Scientist: The target is a hemerythrin from the Bacteroidota/Chlorobiota group, possibly a single domain of it. The site is mostly helical and mixes oily side chains with histidines and charged groups. How does a 75-residue, two-helix minibinder cover the oily parts while accommodating the polar ones?

The target sequence is MEKQLIIWDNLYSVGIDLFDNQHKELIEMINKLYAAFLSGEAHEKAPTIINEMINYTDYHFKSEEKYFDMYNFPFSEEHKEIHKSFVEKAVELKNGLENGKVTVSYDIMNFLRQWLIDHIMGEDKKYTEFFNKNKIEINE

The starting binder is SSPLREIRQMIRAVMRQIRKVGRQQRRVRKKIEAGGGSEELFAELMRLSSMYFMLLMILIILLLLEAEEEEREQQ

Folding the sequences together gives this model.
């Protein structure tokens, strides 16, 4: 039986097929990588999966930006900057995996940690406290 | 190893956040369906949808980093 890390649940639908399908595509990539991890093939398949993610992420961001621009949503400009930052880091990760550079992984980890702090902490201090508590308490 | 342990802690935190945002999406959608949409409710749903996608992408990156770090430790 193949194990899945995330199972799509219709309860998570946003009611817009375009976005639901795009979420499902990423979930498929996550489960493929997870299955590869369990079979010892994750390192071998990582370049393929990162390429799939980069291509699909660009498609998604363009679709989402068009939708937000059409309805003049107030967070559209900030959202585009976030998209640009993630694409740049995804490409950096891809290049680092191809060249075996350890410092790329460290840089990406710092970027992700800071992103979570900036975008979660501003709206949910409980998340920040939980993250720090888990780092200190380890596995609890 | 300290790097691998931190990656795994981040994965767990992101997984929790994915579930939290998913539940928030459901709650906002139910409000829209029950009383019709408002500009504020639709904007909130789209913000949550965008956050959900970003968290999924972060999870992929963290899983790739986990795999790379495990390979390094086996050398």
């Amino acid at each position: 039986m193949e194990k899945q890390l995330i199972i799509w649940d219709n309860l998570y639908s946003v009611g817009i097929d375009l976005f639901d399908n795009q979420h499902k595509e990423l979930i498929e990539m996550i489960n493929k990588l997870y299955a590869a991890f369990l079979s010892g093939e994750a390192h071998e398949k990582a370049p393929t999966i990162i390429n799939e993610m980069i291509n699909y992420t660009d498609y998604h961001f363009k679709s989402e930006e068009k939708y937000f621009d059409m309805y003049n949503f107030p967070f559209s400009e900030e959202h585009k900057e976030i998209h640009k930052s993630f694409v740049e880091k995804a490409v950096e990760l891809k290049n680092g995996l191809e060249n075996g550079k350890v410092t790329v992984s460290y840089d990406i980890m710092n970027f992700l940690r800071q992103w979570l702090i900036d975008h979660i902490m501003g709206e949910d201090k409980k998340y920040t406290e939980f993250f720090n508590k888990n780092k200190i308490e380890i596995n609890e | 190893s300290s790097p691998l342990r931190e990656i795994r802690q981040m994965i767990r935190a992101v997984m929790r956040q994915i579930r939290k945002v998913g539940r928030q999406q459901r709650r906002v959608r139910k409000k829209i369906e029950a009383g019709g949409g408002s500009e504020e409710l639709f904007a909130e749903l789209m913000r949550l949808s965008s956050m959900y996608f970003m968290l999924l992408m972060i999870l992929i990156i963290l899983l790739l980093l986990e795999a790379e770090e495990e390979e390094r430790e086996q050398q």

Colleague: Its second helix runs along the site, with the first helping alongside. All the structures and outcomes here are computed, and none is measured.

Scientist: Trial 1 is Arg72Glu. Binder Arg72 touches target Val102. Is the binder predicted to bind better with this mutation?

Colleague: No, about the same, so the starting design remains the running best. Glu72 has no steady partner, which suggests the arginine's contact contributes little.

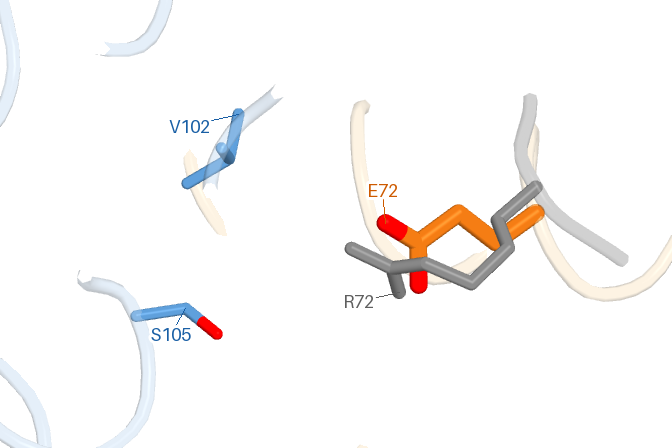
Arg72Glu near target Val102 and Ser105, with the old side chain gray, the new one orange and target residues blue, as in every close-up. The close-ups each come from a single predicted structure, whose polar contacts are dashed; a bond that most other predictions lack is treated as absent in the text.

Scientist: Trial 2 combines Glu6Met and Tyr52Met. Glu6 lies against target Met109 and forms a salt bridge with target Arg113, while Tyr52 touches target His23. What do these do to predicted affinity?

Colleague: They raise it, and both enter the running best. Met6 gives up the salt bridge but rests against Met109 and Arg113, and Met52 keeps the His23 contact. Binder Pro3 and Glu69 also reach target Tyr106. Methionine may suit the hydrocarbon stem of Arg113, but neither mutation can be credited alone.

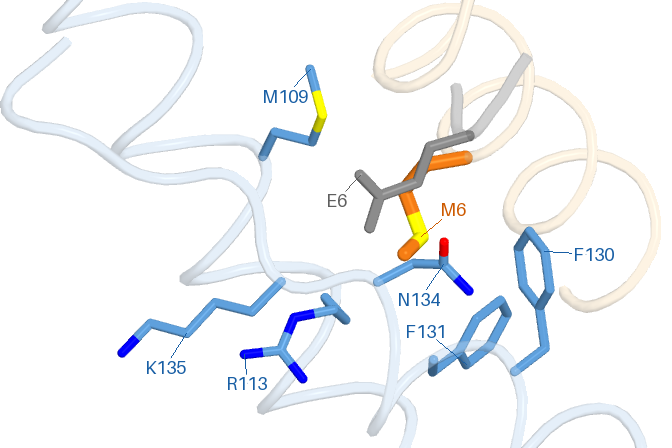
Glu6Met among target residues including Met109, Arg113 and Phe131.

Scientist: Trial 3 pairs Arg5Lys with Leu45Met. Arg5 has no steady partner, and Leu45 meets Val14 in a target loop. Can you tell me whether predicted affinity improves?

Colleague: No, it holds steady, and neither is kept. Lys5 stays free and Met45 still meets Val14. Both swaps preserve the side chain's character, which probably explains the tie.

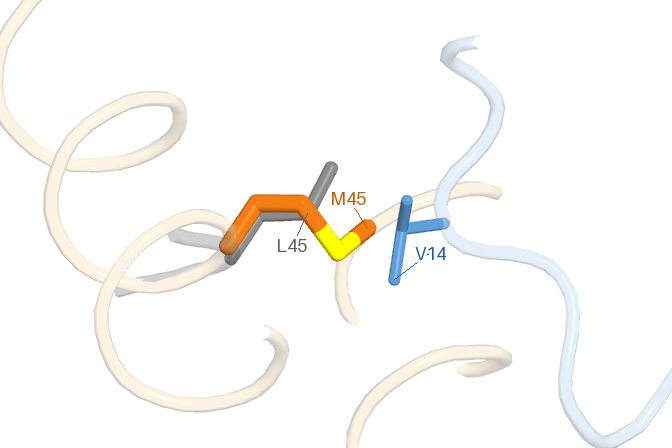
Leu45Met beside target Val14.

Scientist: Trial 4 is Leu45Phe with Glu66Ala. Leu45 touches target Val14, and Glu66 lies against target Phe37. Suppose I say these impair predicted recognition. True?

Colleague: True, so both are dropped. Phe45 still reaches Val14, but Ala66 only grazes Phe37, and binder Gln25 loses its hydrogen bond to the backbone of target Tyr12. The ring may disturb the fit along the loop, or alanine may leave Phe37 uncovered.

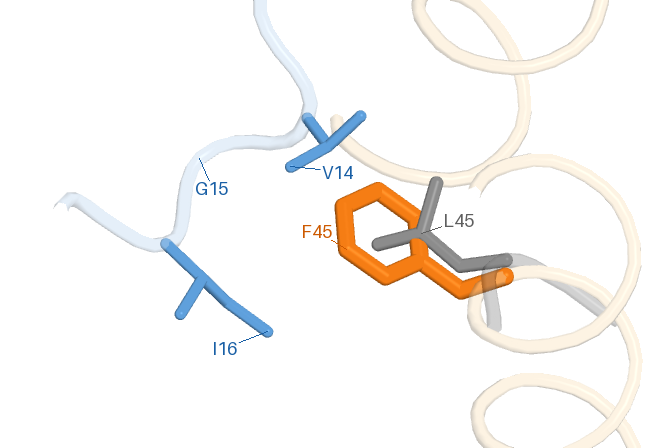
Leu45Phe beside target Val14, Gly15 and Ile16.

Scientist: Trial 5 brings Pro3Ile and Ala67Tyr. Pro3 touches target Tyr106, and Ala67 touches target Phe37. Does the modelled binding get better?

Colleague: No, it is about the same, and neither is carried forward. Ile3 adds target Met109, while Tyr67 adds target Ala42 and His43, hydrogen bonding to the histidine's backbone. Extra contact near the ends of the helices apparently need not pay.

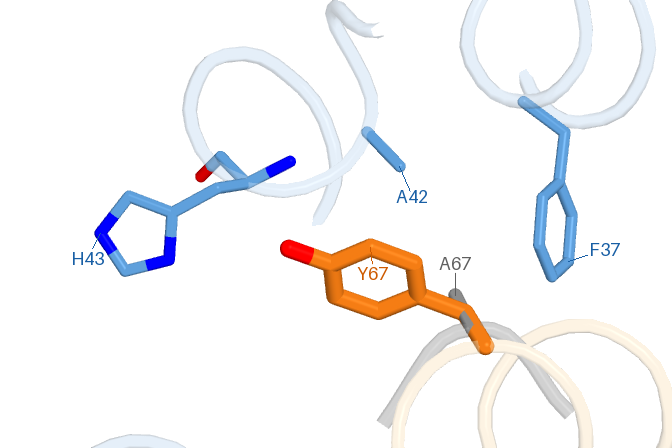
Ala67Tyr with target Phe37, Ala42 and His43.

Scientist: Trial 6 is Met6Gln with Leu56Met. Met6 covers target Met109 and Arg113, and Leu56 sits among target His23, Leu26, Ile27 and Ile30. Tell me what happens to predicted affinity.

Colleague: It falls, so neither stays. Gln6 hydrogen bonds to Arg113 but leaves Met109, and Met56 loses His23. Together with trial 2, this hints that position 6 does better with nonpolar contact than polar pairing, though a second mutation clouds both comparisons.

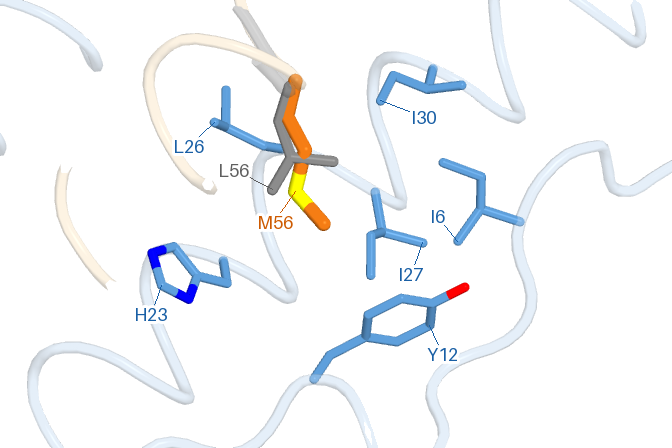
Leu56Met among target residues including His23, Leu26, Ile27 and Ile30.

Scientist: Trial 7 is Glu33Lys, at a binder position with no steady target contact. Would you expect affinity to improve?

Colleague: No, the prediction is steady, and Glu33 stays. Lysine finds no partner either, so the charge reversal is probably too far from the target to matter.

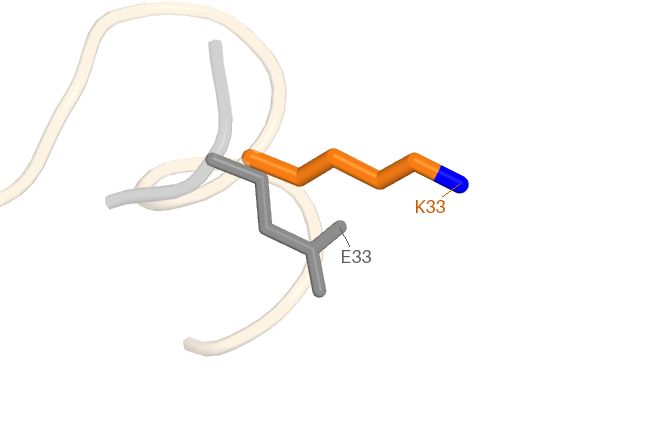
Glu33Lys, with no target residue close enough to be drawn.

Scientist: Trial 8 is Gln25Met. Gln25 hydrogen bonds to the backbone of target Tyr12 and touches target Val14. Is it true that the model shows impaired recognition?

Colleague: Not true; it stays level, and the running best stands. Met25 cannot make that bond and rests against Tyr12 instead. Either the new contact compensates or the bond is worth little, so its loss alone seems unlikely to explain trial 4.

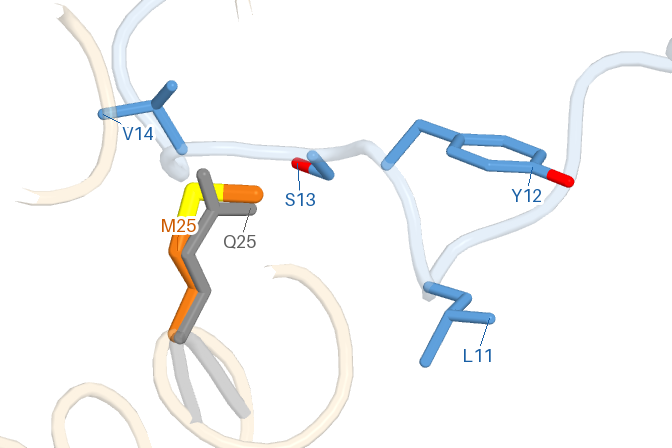
Gln25Met beside target Leu11, Tyr12, Ser13 and Val14.

Scientist: Trial 9 joins Met15Arg and Arg72His. Met15 lies against target Leu5 and Ile6, and Arg72 against target Val102. Is predicted binding better?

Colleague: No, far worse, and both are discarded. Arg15 keeps only Leu5, His72 has no steady partner, and binder Glu69 loses its hydrogen bond to target Tyr106. Since trial 1 tolerates losing the Val102 contact, the likelier cause is a charge against that oily loop, although Met15Arg is not isolated.

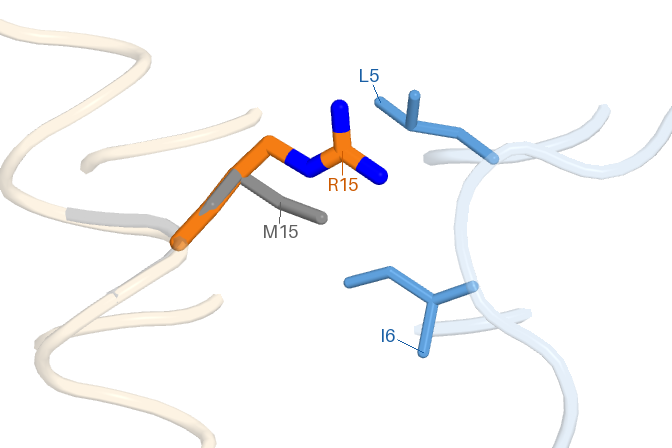
Met15Arg beside target Leu5 and Ile6.

Scientist: Trial 10 is Leu64Ala. Leu64 nestles among target Leu33, Ala46, Ile50 and Leu93. What does the mutation do to computed affinity?

Colleague: It raises it, and Ala64 joins Met6 and Met52 in the running best. Alanine touches only Ile50, but binder Ala67 regains target Ala42, and binder Phe42 reaches target Tyr71. Leucine may be too bulky here, with the smaller, helix-friendly alanine letting the helix settle better.

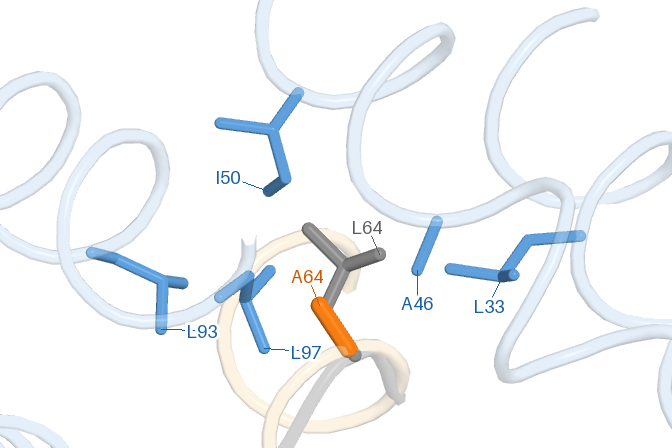
Leu64Ala with target Leu33, Ala46, Ile50, Leu93 and Leu97.

Scientist: Trial 11 is Phe53Gln with Ala67Leu. Phe53 contacts target His23, Leu26 and His60, while Ala67 contacts target Phe37 and Ala42. Do they improve predicted affinity?

Colleague: No, it drops, and neither is kept. Gln53 retains Leu26 and hydrogen bonds to His60 but loses His23, while Leu67 keeps alanine's partners. Position 67 accepts tyrosine in trial 5, so I suspect the missing ring at 53, whose broad face suits leucine and histidine neighbours. The pairing leaves that uncertain.

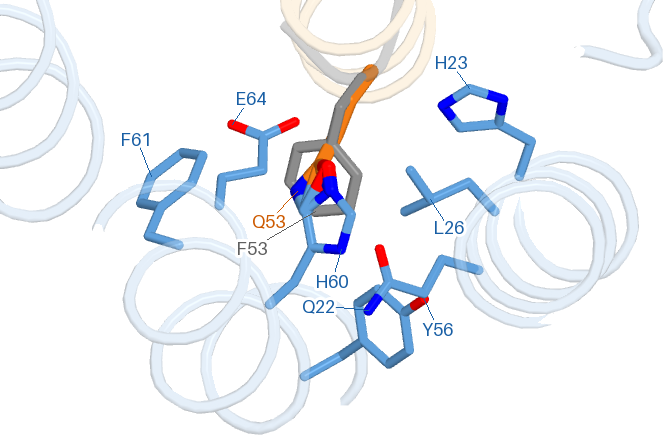
Phe53Gln among target residues including His23, Leu26 and His60.

Scientist: Trial 12 is Arg26Gln. Arg26 only brushes target Leu11. My claim is that predicted recognition suffers. True?

Colleague: Not true; it holds steady, and Arg26 stays. Gln26 sits more firmly against Leu11, and binder Arg29 gains a hydrogen bond to target Ser13. These adjustments seem too peripheral to count.

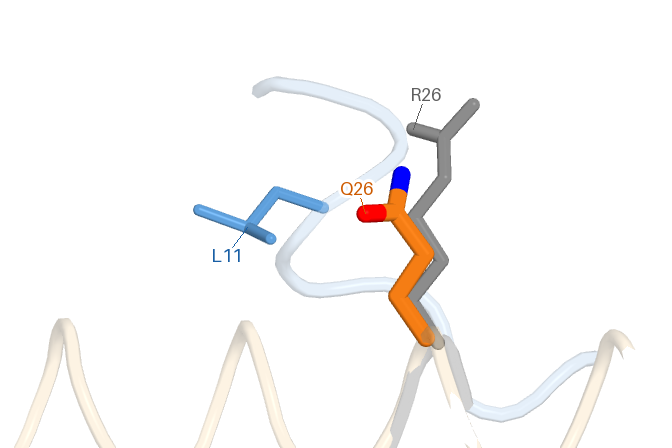
Arg26Gln beside target Leu11.

Scientist: Trial 13 is Ile58Met. Ile58 fits against target Phe86, Leu112 and Trp115. Does methionine give better modelled binding?

Colleague: No, about the same, so it is not adopted. Met58 keeps those partners and adds target Leu116, while binder Phe42 loses target Tyr71. This hydrophobic patch seems to accept either a branched or a flexible chain.

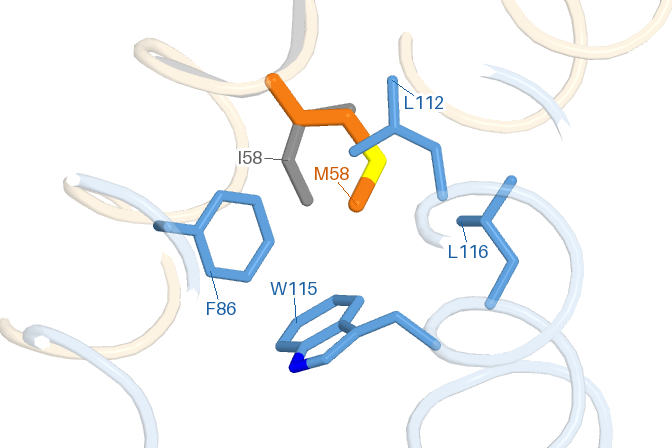
Ile58Met with target Phe86, Leu112, Trp115 and Leu116.

Scientist: Trial 14 pairs Leu56Trp with Glu71Asp. Leu56 touches target His23, Leu26, Ile27 and Ile30, and Glu71 touches target His43. Tell me the effect on predicted affinity.

Colleague: They leave it unchanged, and neither is kept. Trp56 retains leucine's partners, extends to target Ile6 and Tyr12, and hydrogen bonds to His23. The shorter Asp71 hardly reaches His43. There appears to be room for a large ring at 56, though a gain there could be masked by a loss at 71.

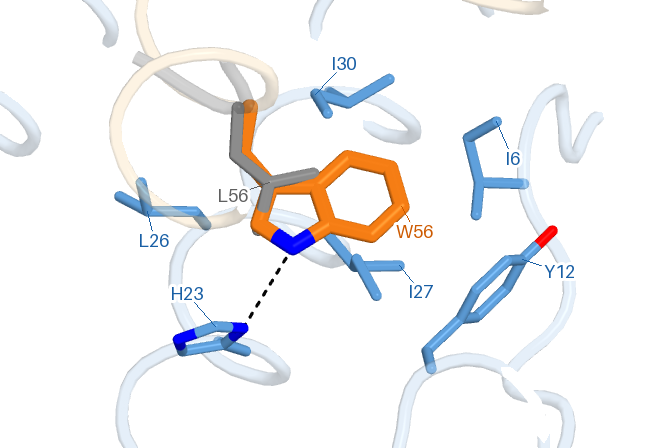
Leu56Trp among target Ile6, Tyr12, His23, Leu26, Ile27 and Ile30.

Scientist: Trial 15 is Leu63Lys. Leu63 rests against target Leu33 and Phe37. Can you say whether predicted affinity improves?

Colleague: No, it drops sharply, and Leu63 stays. Lys63 touches Leu33 and target Leu5 but loses Phe37. These oily neighbours offer its charge no partner, so it probably pays for shedding water and gets little back.

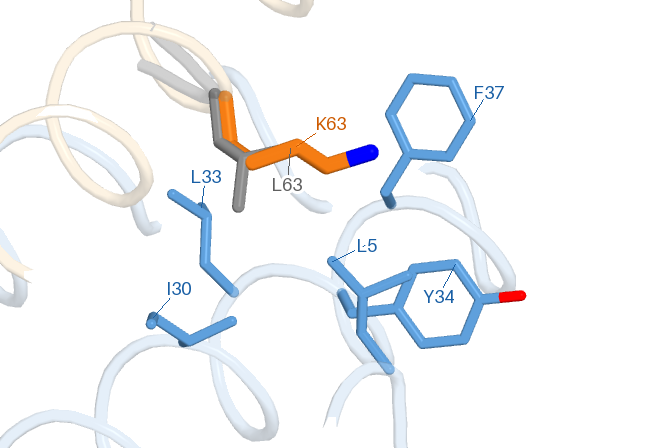
Leu63Lys among target residues including Leu5, Leu33 and Phe37.

Scientist: Trial 16 is Ile60Tyr. Binder Ile60 is surrounded by target Leu26, Met29, Ile30 and Met53. True or false: predicted recognition is impaired?

Colleague: True, and severely, so Ile60 stays. Tyr60 loses Leu26, reaches target Leu33 and Ile49, and hydrogen bonds to the Ile49 backbone. Meanwhile, binder Ser49 loses its backbone hydrogen bond to target His23. The long, rigid ring probably overfills this pocket and shifts the helix.

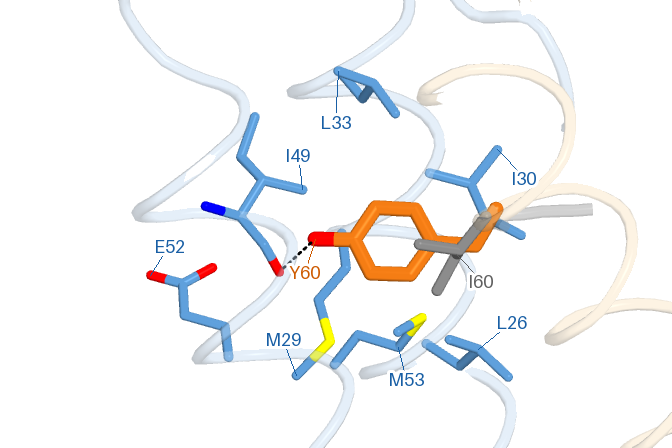
Ile60Tyr among target residues including Leu26, Met29, Ile30, Ile49 and Met53.

Scientist: Trial 17 combines Gln9Leu and Glu68Phe. Gln9 has no steady partner, while Glu68 hydrogen bonds to target His43 and touches target Leu97. Is the binder predicted to bind better?

Colleague: No, about the same, and neither is carried forward. Leu9 finds target Phe130, and Phe68 keeps Leu97 while trading His43 for target Val102. The added nonpolar contact may simply offset the lost bond.

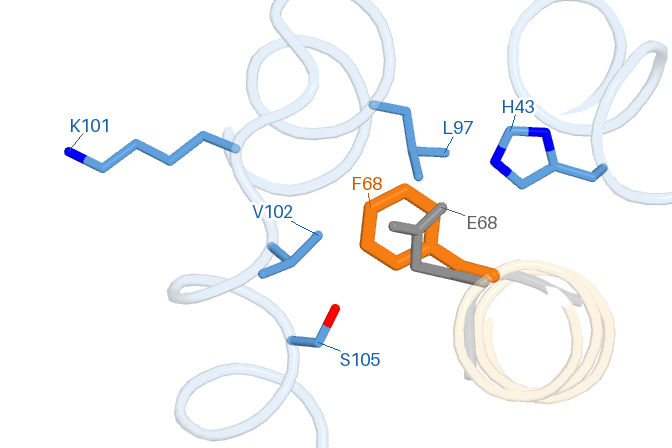
Glu68Phe among target residues including His43, Leu97 and Val102.

Scientist: Which design is best overall?

Colleague: The one from trial 10, carrying Glu6Met, Tyr52Met and Leu64Ala. It is predicted to bind far better than the start, and its modelled interface is confident.

Its sequence is SSPLRMIRQMIRAVMRQIRKVGRQQRRVRKKIEAGGGSEELFAELMRLSSMMFMLLMILIILLALEAEEEEREQQ

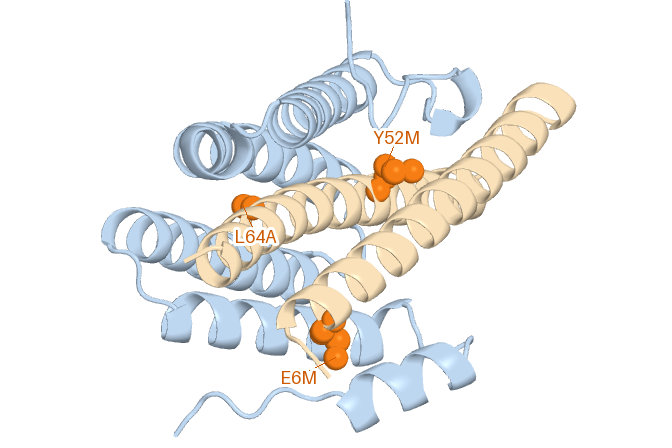
The whole final complex, with the target pale blue, the binder pale orange and side chains that differ from the start as orange spheres.

Scientist: So what does this target want from a binder?

Colleague: The predictions favor a nonpolar second helix with carefully sized side chains. The clearest preferences are binder Ile60 against target Leu26, Met29, Ile30 and Met53, binder Leu63 against target Leu33 and Phe37, and a small alanine at binder 64 beside target Ile50. Binder 58 takes isoleucine or methionine against target Phe86, Leu112 and Trp115, and binder 56 seems to take leucine or tryptophan near target Ile27 and Ile30.

Less certainly, because the mutations come in pairs, they favor binder Phe53 between target His23 and His60, and binder methionines at 6 by target Met109, at 15 by target Leu5 and Ile6, and at 52 by target His23.

They argue against a charge at 63 and probably 15, tyrosine at 60, extra bulk at 64, and combining Leu45Phe with Glu66Ala. The swaps at binder 25, 26, 33 and 72 alone change little, and an added hydrogen bond is no reason to accept a poorer fit in the oily core.